The target is a YopX protein domain-containing protein from Nitunavirus, and the sequence used here may represent just one of its domains. Its binding site combines strands rich in aromatic and hydrophobic side chains with loops, one of which is partly acidic.

Target sequence: MIPIRVWDQQNHMMHYLSDDPVALTVTISDDSWFLGHGHYGLVTDYNSGALMLGTDQFDTGDRELTKGDRIYANDIVLQEEQAPGNPTGILKIVGIVKMLDGAWVIDTGSEAVPLFSETATNTILGDVFTTPYLTEALGCERQQKYS

The starting design is a 94-residue minibinder: SVLFETDASKLGIPASLDSRVRVKINDDNTAVGFLQDEKTRKTWAFQIDLDKGTLEVEAPGKAPKTAPLPVEKFKGAEELEVAVEDGKLRIAAD

Modelled complex:
Amino acid sequence: MIPIRVWDQQNHMMHYLSDDPVALTVTISDDSWFLGHGHYGLVTDYNSGALMLGTDQFDTGDRELTKGDRIYANDIVLQEEQAPGNPTGILKIVGIVKMLDGAWVIDTGSEAVPLFSETATNTILGDVFTTPYLTEALGCERQQKYS
Amino acid sequence: SVLFETDASKLGIPASLDSRVRVKINDDNTAVGFLQDEKTRKTWAFQIDLDKGTLEVEAPGKAPKTAPLPVEKFKGAEELEVAVEDGKLRIAAD
């Protein structure tokens, strides 16, 4: 099953169909879609919400709790990677998850890097709908982690 | 003002859920909404039906559970707050 989530502006709620598949159905036609509940009818649609695909990558950065949430389009993600040749240096990227040319990327507004990396970890910070203010923190920086 | 209160467990809602939402009463005398656990991303869908006098809640992967409502207390309400906190489900109106 393709992982899907839907932003419901009226209820200020993100609906995750892959995590709660029993009651929610998305219907897609040529130029529209709607999210329905099997018993309770229309929840939201293409005029009032946003439909998003999930990636095959998961959050790995919660140091207090083990939690592996799936990363979706429009998530705001911190990617951390140990700098090449400097074991105490950390490269940090904060950006929005998008599909670009058939690949999932983290887009900072000035550059895009692959979401998948064997040498980096990804942490979900929020998303453009629930925490839009985090878009002010996009970018790339270098930081020493162990000093 | 609280219009209705019951143990959340009677409706298949875990005692640990802490969620609230405001819903409007539709022209057909129903209100539909969702309560969500932000940690697990699981949702509980609910319907308030003032013609039938029922609250129905569907837990993830489970058949719905129903509780009767004191519909007289809902007269004049246009919007409701549905909250789960401390193991209790409450419906309130301003």

The binder meets the site mainly through its third, fourth and fifth strands. Its F34 lies against target M13, H15, L24 and V43, its V32, A45, Q47 and E56 gather around target Y40, and its T43 hydrogen-bonds to target D20.

All structures and binding effects described here come from computation, with none measured experimentally. Each variant is compared with the parent sequence, meaning the best design up to that point. Mutations always refer to the binder.

## Variant 1: T43S and A45V

With T43S and A45V, both on strand 4, the design is expected to be a stronger binder. Serine preserves threonine's backbone and side-chain hydrogen bonds to target D20. Valine keeps alanine's contacts with target H37 and Y40 and also reaches V22, while binder K42 picks up target P21. Fuller hydrophobic packing is a plausible explanation, although the two effects cannot be separated. Both mutations enter the parent sequence.

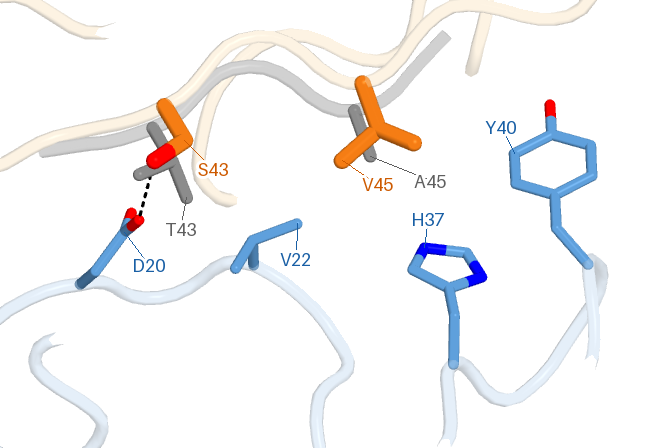
T43S and A45V are shown with target D20, V22, H37 and Y40, with old side chains in gray, new ones in orange and target residues in blue. These views use one predicted model apiece and draw its polar contacts as dashes; only those that persist from model to model count as bonds in the text.

## Variant 2: V32F

V32F, on strand 3, ranks higher. Valine touches only target Y40, whereas the phenylalanine ring spans Y40, G41 and V43, probably covering nonpolar surface that the shorter side chain cannot reach. A hydrogen bond also forms between the backbones of binder G61 and target P21. F32 is carried forward.

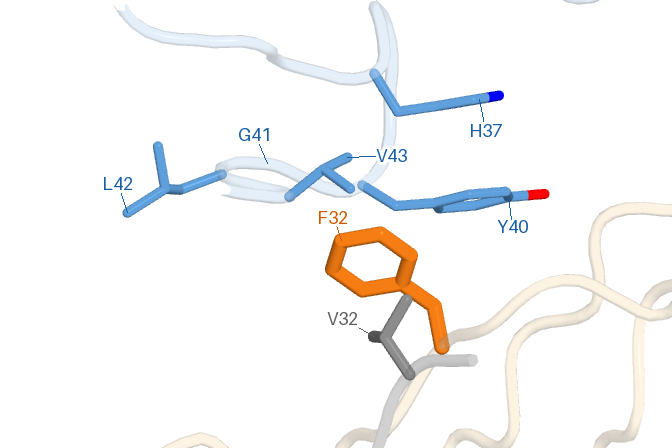
V32F is shown beside target H37, Y40, G41, L42 and V43.

## Variant 3: F34V and Q36F

Combining F34V and Q36F on strand 3 gives a poorer predicted binder. Valine still touches target M13 and H15 but falls short of L24 and V43. F36 rests against target M13 and Y16, yet cannot make glutamine's hydrogen bond to the M14 backbone. Binder S43 also loses its bonds to target D20. The new packing apparently fails to offset these losses, and the pair is dropped.

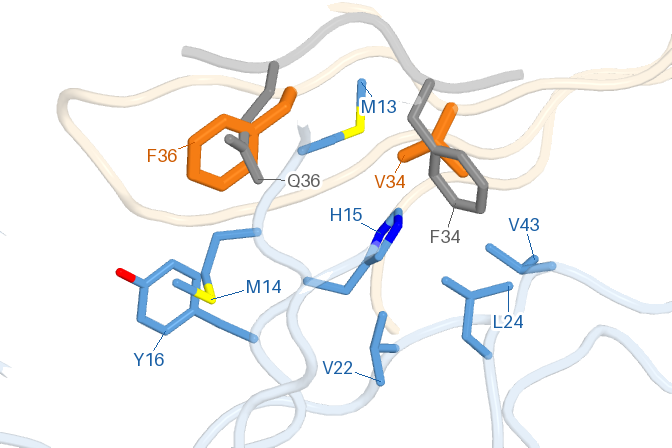
F34V and Q36F are shown among target M13, M14, H15, Y16, L24 and V43.

## Variant 4: V45E

V45E ranks far lower, and the complex can no longer be modelled reliably. In the parent sequence, V45 sits among target V22, H37 and Y40. A carboxylate there would probably have to shed water without finding enough polar partners in return. Valine stays.

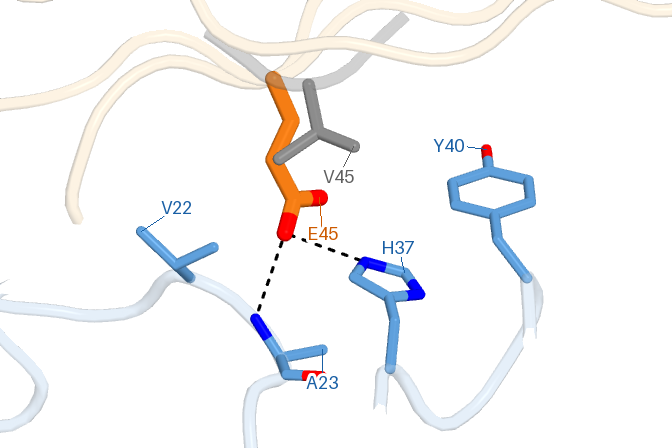
V45E is shown with target V22, A23, H37 and Y40.

## Variant 5: F32Y and E58T

The variant carrying F32Y and E58T is expected to be a much weaker binder. Its placement on the target is uncertain, so only the old contacts offer clues. Tyrosine adds a hydroxyl to the ring lying against target Y40, G41 and V43. On strand 5, threonine may be too short to replace E58, which in this parent sequence hydrogen-bonds to target H37. Neither mutation is kept.

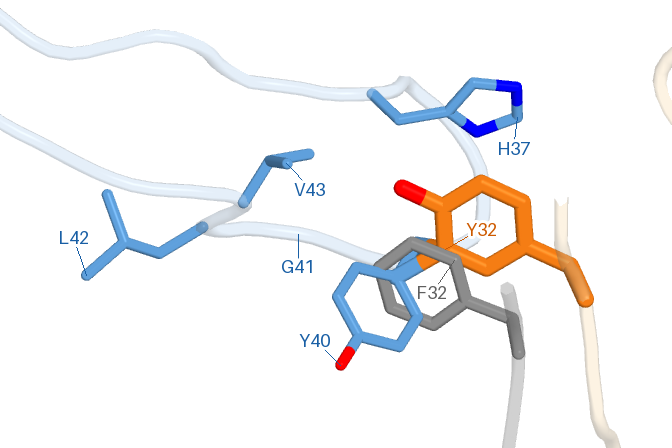
F32Y is shown near target H37, Y40, G41, L42 and V43.

## Variant 6: V45P

V45P produces a better predicted binder. Proline touches the same target residues as valine: V22, H37 and Y40. Nearby, binder E58 gains contact with target V22 and a hydrogen bond to the A23 backbone. Proline often disrupts strands, but here its compact ring may help the neighbouring strand settle against the target. P45 joins the parent sequence.

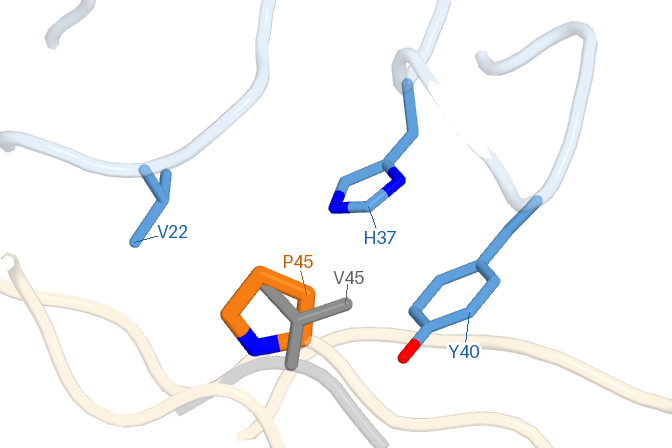
V45P is shown against target V22, H37 and Y40.

## Variant 7: P60R

The loop mutation P60R ranks about the same. Proline lies against target P21 and V22, while arginine keeps P21, gives up V22 and forms a salt bridge with D20. Elsewhere, binder R41 gains a hydrogen bond to target Y16, but binder K42 loses its hold on target D19 and P21, and binder F32 leaves target V43. Gains and losses seem to cancel, and P60 remains.

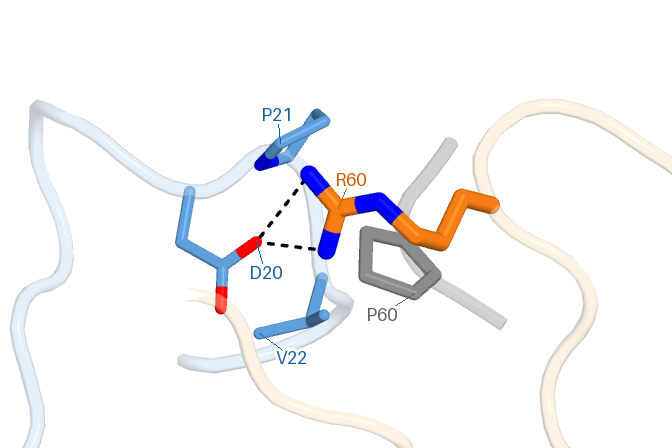
P60R is shown next to target D20, P21 and V22.

## Variant 8: Q47N

Predicted binding is essentially unchanged by Q47N, on strand 4. Both amide side chains rest against target Y40, suggesting that this contact tolerates the loss of one methylene group. The parent sequence keeps Q47.

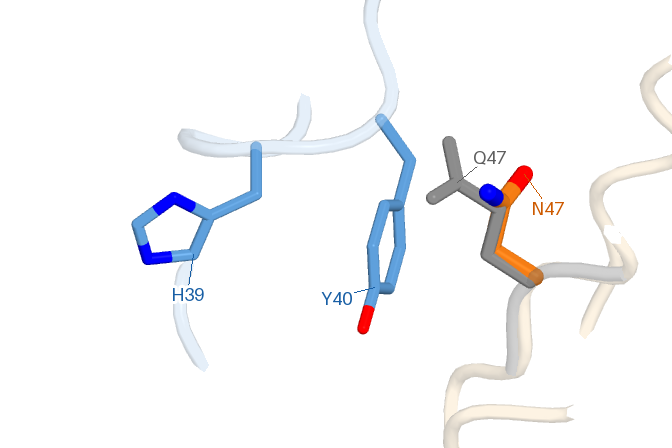
Q47N is shown with target H39 and Y40.

## Variant 9: E58I

E58I is a far poorer predicted binder. Glutamate touches target V22 and hydrogen-bonds to H37 and the A23 backbone. Isoleucine can make neither bond and lies against target H39 and Y40 instead. Binder K42 and G61 also lose contact with target P21. This suggests that E58 helps secure the binder along that target loop, a job that nonpolar packing does not replace. Glutamate is retained.

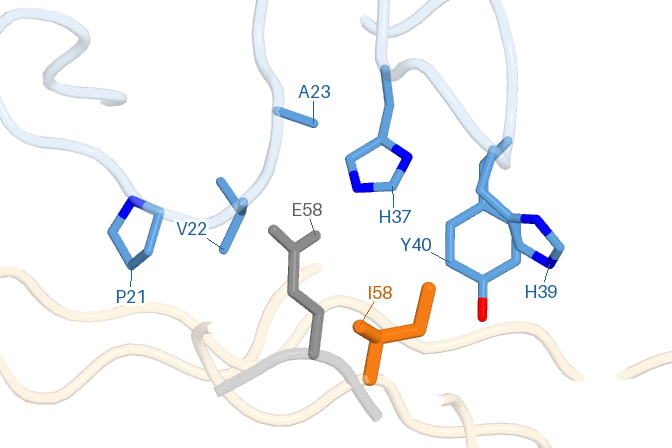
E58I is shown among target P21, V22, A23, H37, H39 and Y40.

## Variant 10: S43Y and P45F

Together, S43Y and P45F rank much lower, with no dependable model of the complex. Two large rings replace the serine bonded to target D20 and the proline nestled against target V22 and H37. Crowding along strand 4 is a likely cause, though either mutation could be responsible. Both are discarded.

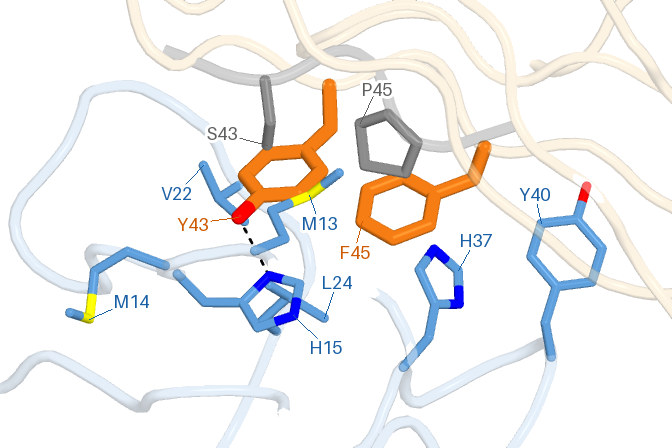
S43Y and P45F are shown with target M13, H15, V22, L24, H37 and Y40.

## Variant 11: S43R and E58P

S43R with E58P is expected to bind far more weakly, and no clear bound arrangement emerges. Arginine might seem a natural partner for target D20, but it may not fit where serine does. Proline, meanwhile, removes glutamate's hydrogen bonds to target A23 and H37 and could distort strand 5. The parent sequence is unchanged.

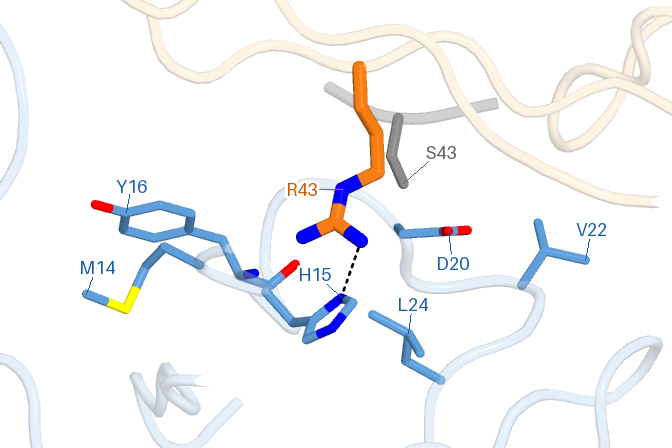
S43R is shown near target M14, H15, Y16, D20, V22 and L24.

## Variant 12: L11F and P64I

Two loop mutations, L11F and P64I, yield a better predicted binder. Position 11 makes no lasting contact with the target as either residue. P64 has none in this parent sequence either, whereas I64 reaches target H39. Binder K42 loses target P21 and binder P45 loses target Y40. The H39 contact may account for the gain, but an indirect effect of F11 cannot be excluded. Both mutations are carried forward.

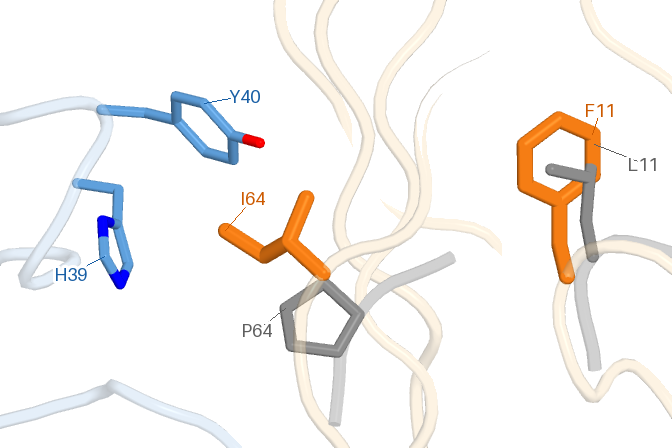
P64I and L11F are shown with target H39 and Y40.

## Variant 13: F32Y

On its own, F32Y ranks lower. Phenylalanine now contacts target H37, Y40 and V43. Tyrosine keeps only Y40 of these and adds a hydrogen bond to the target L42 backbone. Binder E56 loses its bond to target Y40, although binder R41 gains a salt bridge with target D19 and binder K42 and P45 recover their packing. Satisfying the hydroxyl may pull the ring from a better position, so F32 stays.

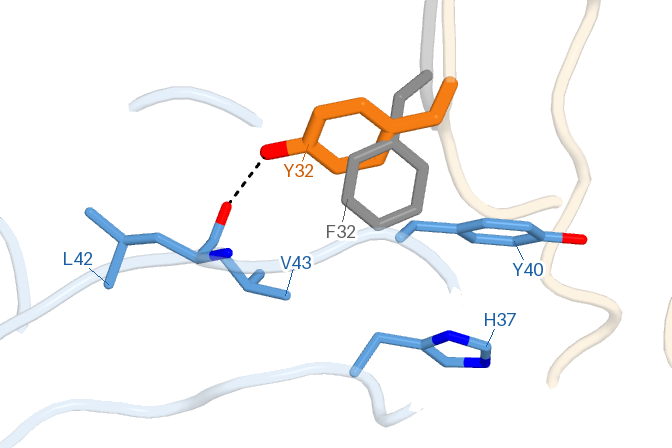
F32Y is shown beside target H37, Y40, L42 and V43.

## Variant 14: V21A and E56I

Pairing V21A with E56I makes a much poorer predicted binder. On strand 2, alanine gives up valine's faint contact with target M13. On strand 5, isoleucine only grazes target Y40, to which glutamate hydrogen-bonds. Binder P60 and G61 also come away from target P21. The missing Y40 bond is a plausible cause, but the smaller residue at 21 could also unsettle the binder's fold. Neither is adopted.

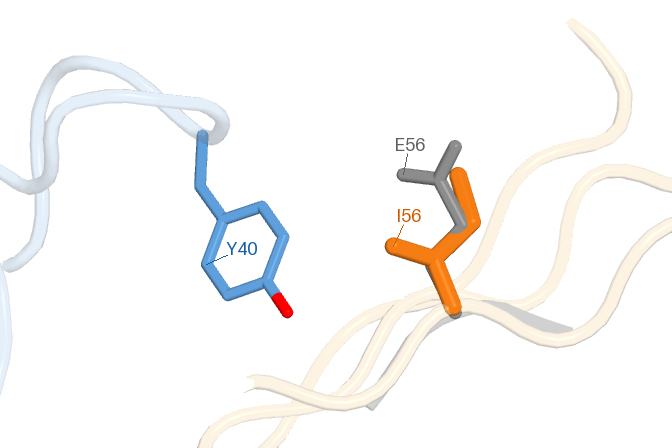
E56I is shown next to target Y40.

## Variant 15: F34Y and Q36R

F34Y plus Q36R ranks far lower, leaving the binding mode unresolved. Tyrosine brings a hydroxyl to the largely nonpolar patch of target M13, H15, L24 and V43. Arginine replaces the glutamine that touches target M13 and bonds to the M14 backbone, adding length and charge. Either could spoil the fit, and the parent sequence stands.

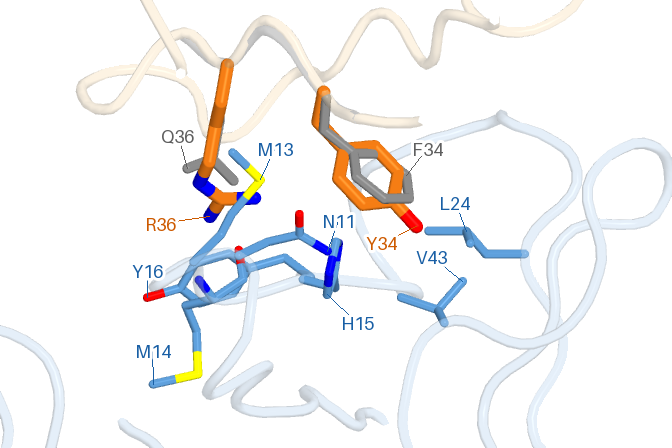
F34Y and Q36R, laid onto the earlier design's pose, are shown with target M13, M14, H15, Y16, L24 and V43.

## The resulting design

The best design overall is variant 12, which differs from the start by L11F, V32F, T43S, A45P and P64I. It is expected to be a far stronger binder than the starting design, and its interface is predicted with confidence.

Final sequence: SVLFETDASKFGIPASLDSRVRVKINDDNTAFGFLQDEKTRKSWPFQIDLDKGTLEVEAPGKAIKTAPLPVEKFKGAEELEVAVEDGKLRIAAD

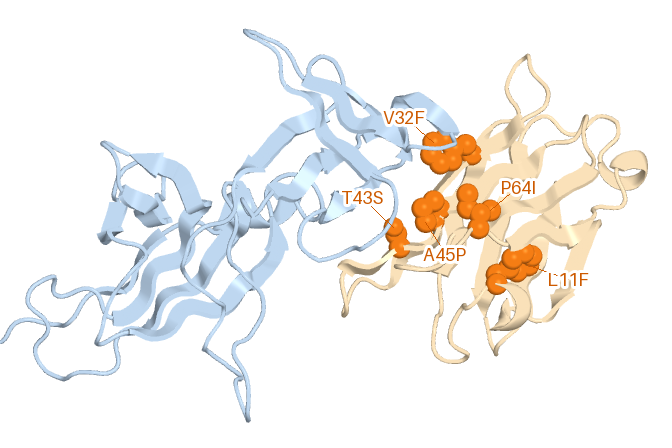
The whole final complex is shown with the target in pale blue, the binder in pale orange and the side chains that differ from the start as orange spheres.

The predictions favor a nonpolar centre: phenylalanine at binder position 32 against target H37, Y40 and V43, and a compact residue at 45, preferably proline, against target V22 and H37. They also support keeping F34 on the target's M13, H15, L24 and V43 patch, although it was only ever changed together with Q36.

Around that centre, the favored side chains supply hydrogen bonds: glutamate at 58 to target A23 and H37, and, on evidence from paired mutations, glutamate at 56 to target Y40, glutamine at 36 to target M14, and a small hydroxyl-bearing residue at 43 to target D20. Isoleucine at 64 may add useful packing on target H39, while positions 47 and 60 tolerate the alternatives tried.

The predictions argue against a negative charge at 45, tyrosine at 32 and isoleucine at 58. Less certainly, they also discourage bulky residues at 43 and 45, and replacing the other hydrogen-bonding side chains with hydrophobic ones.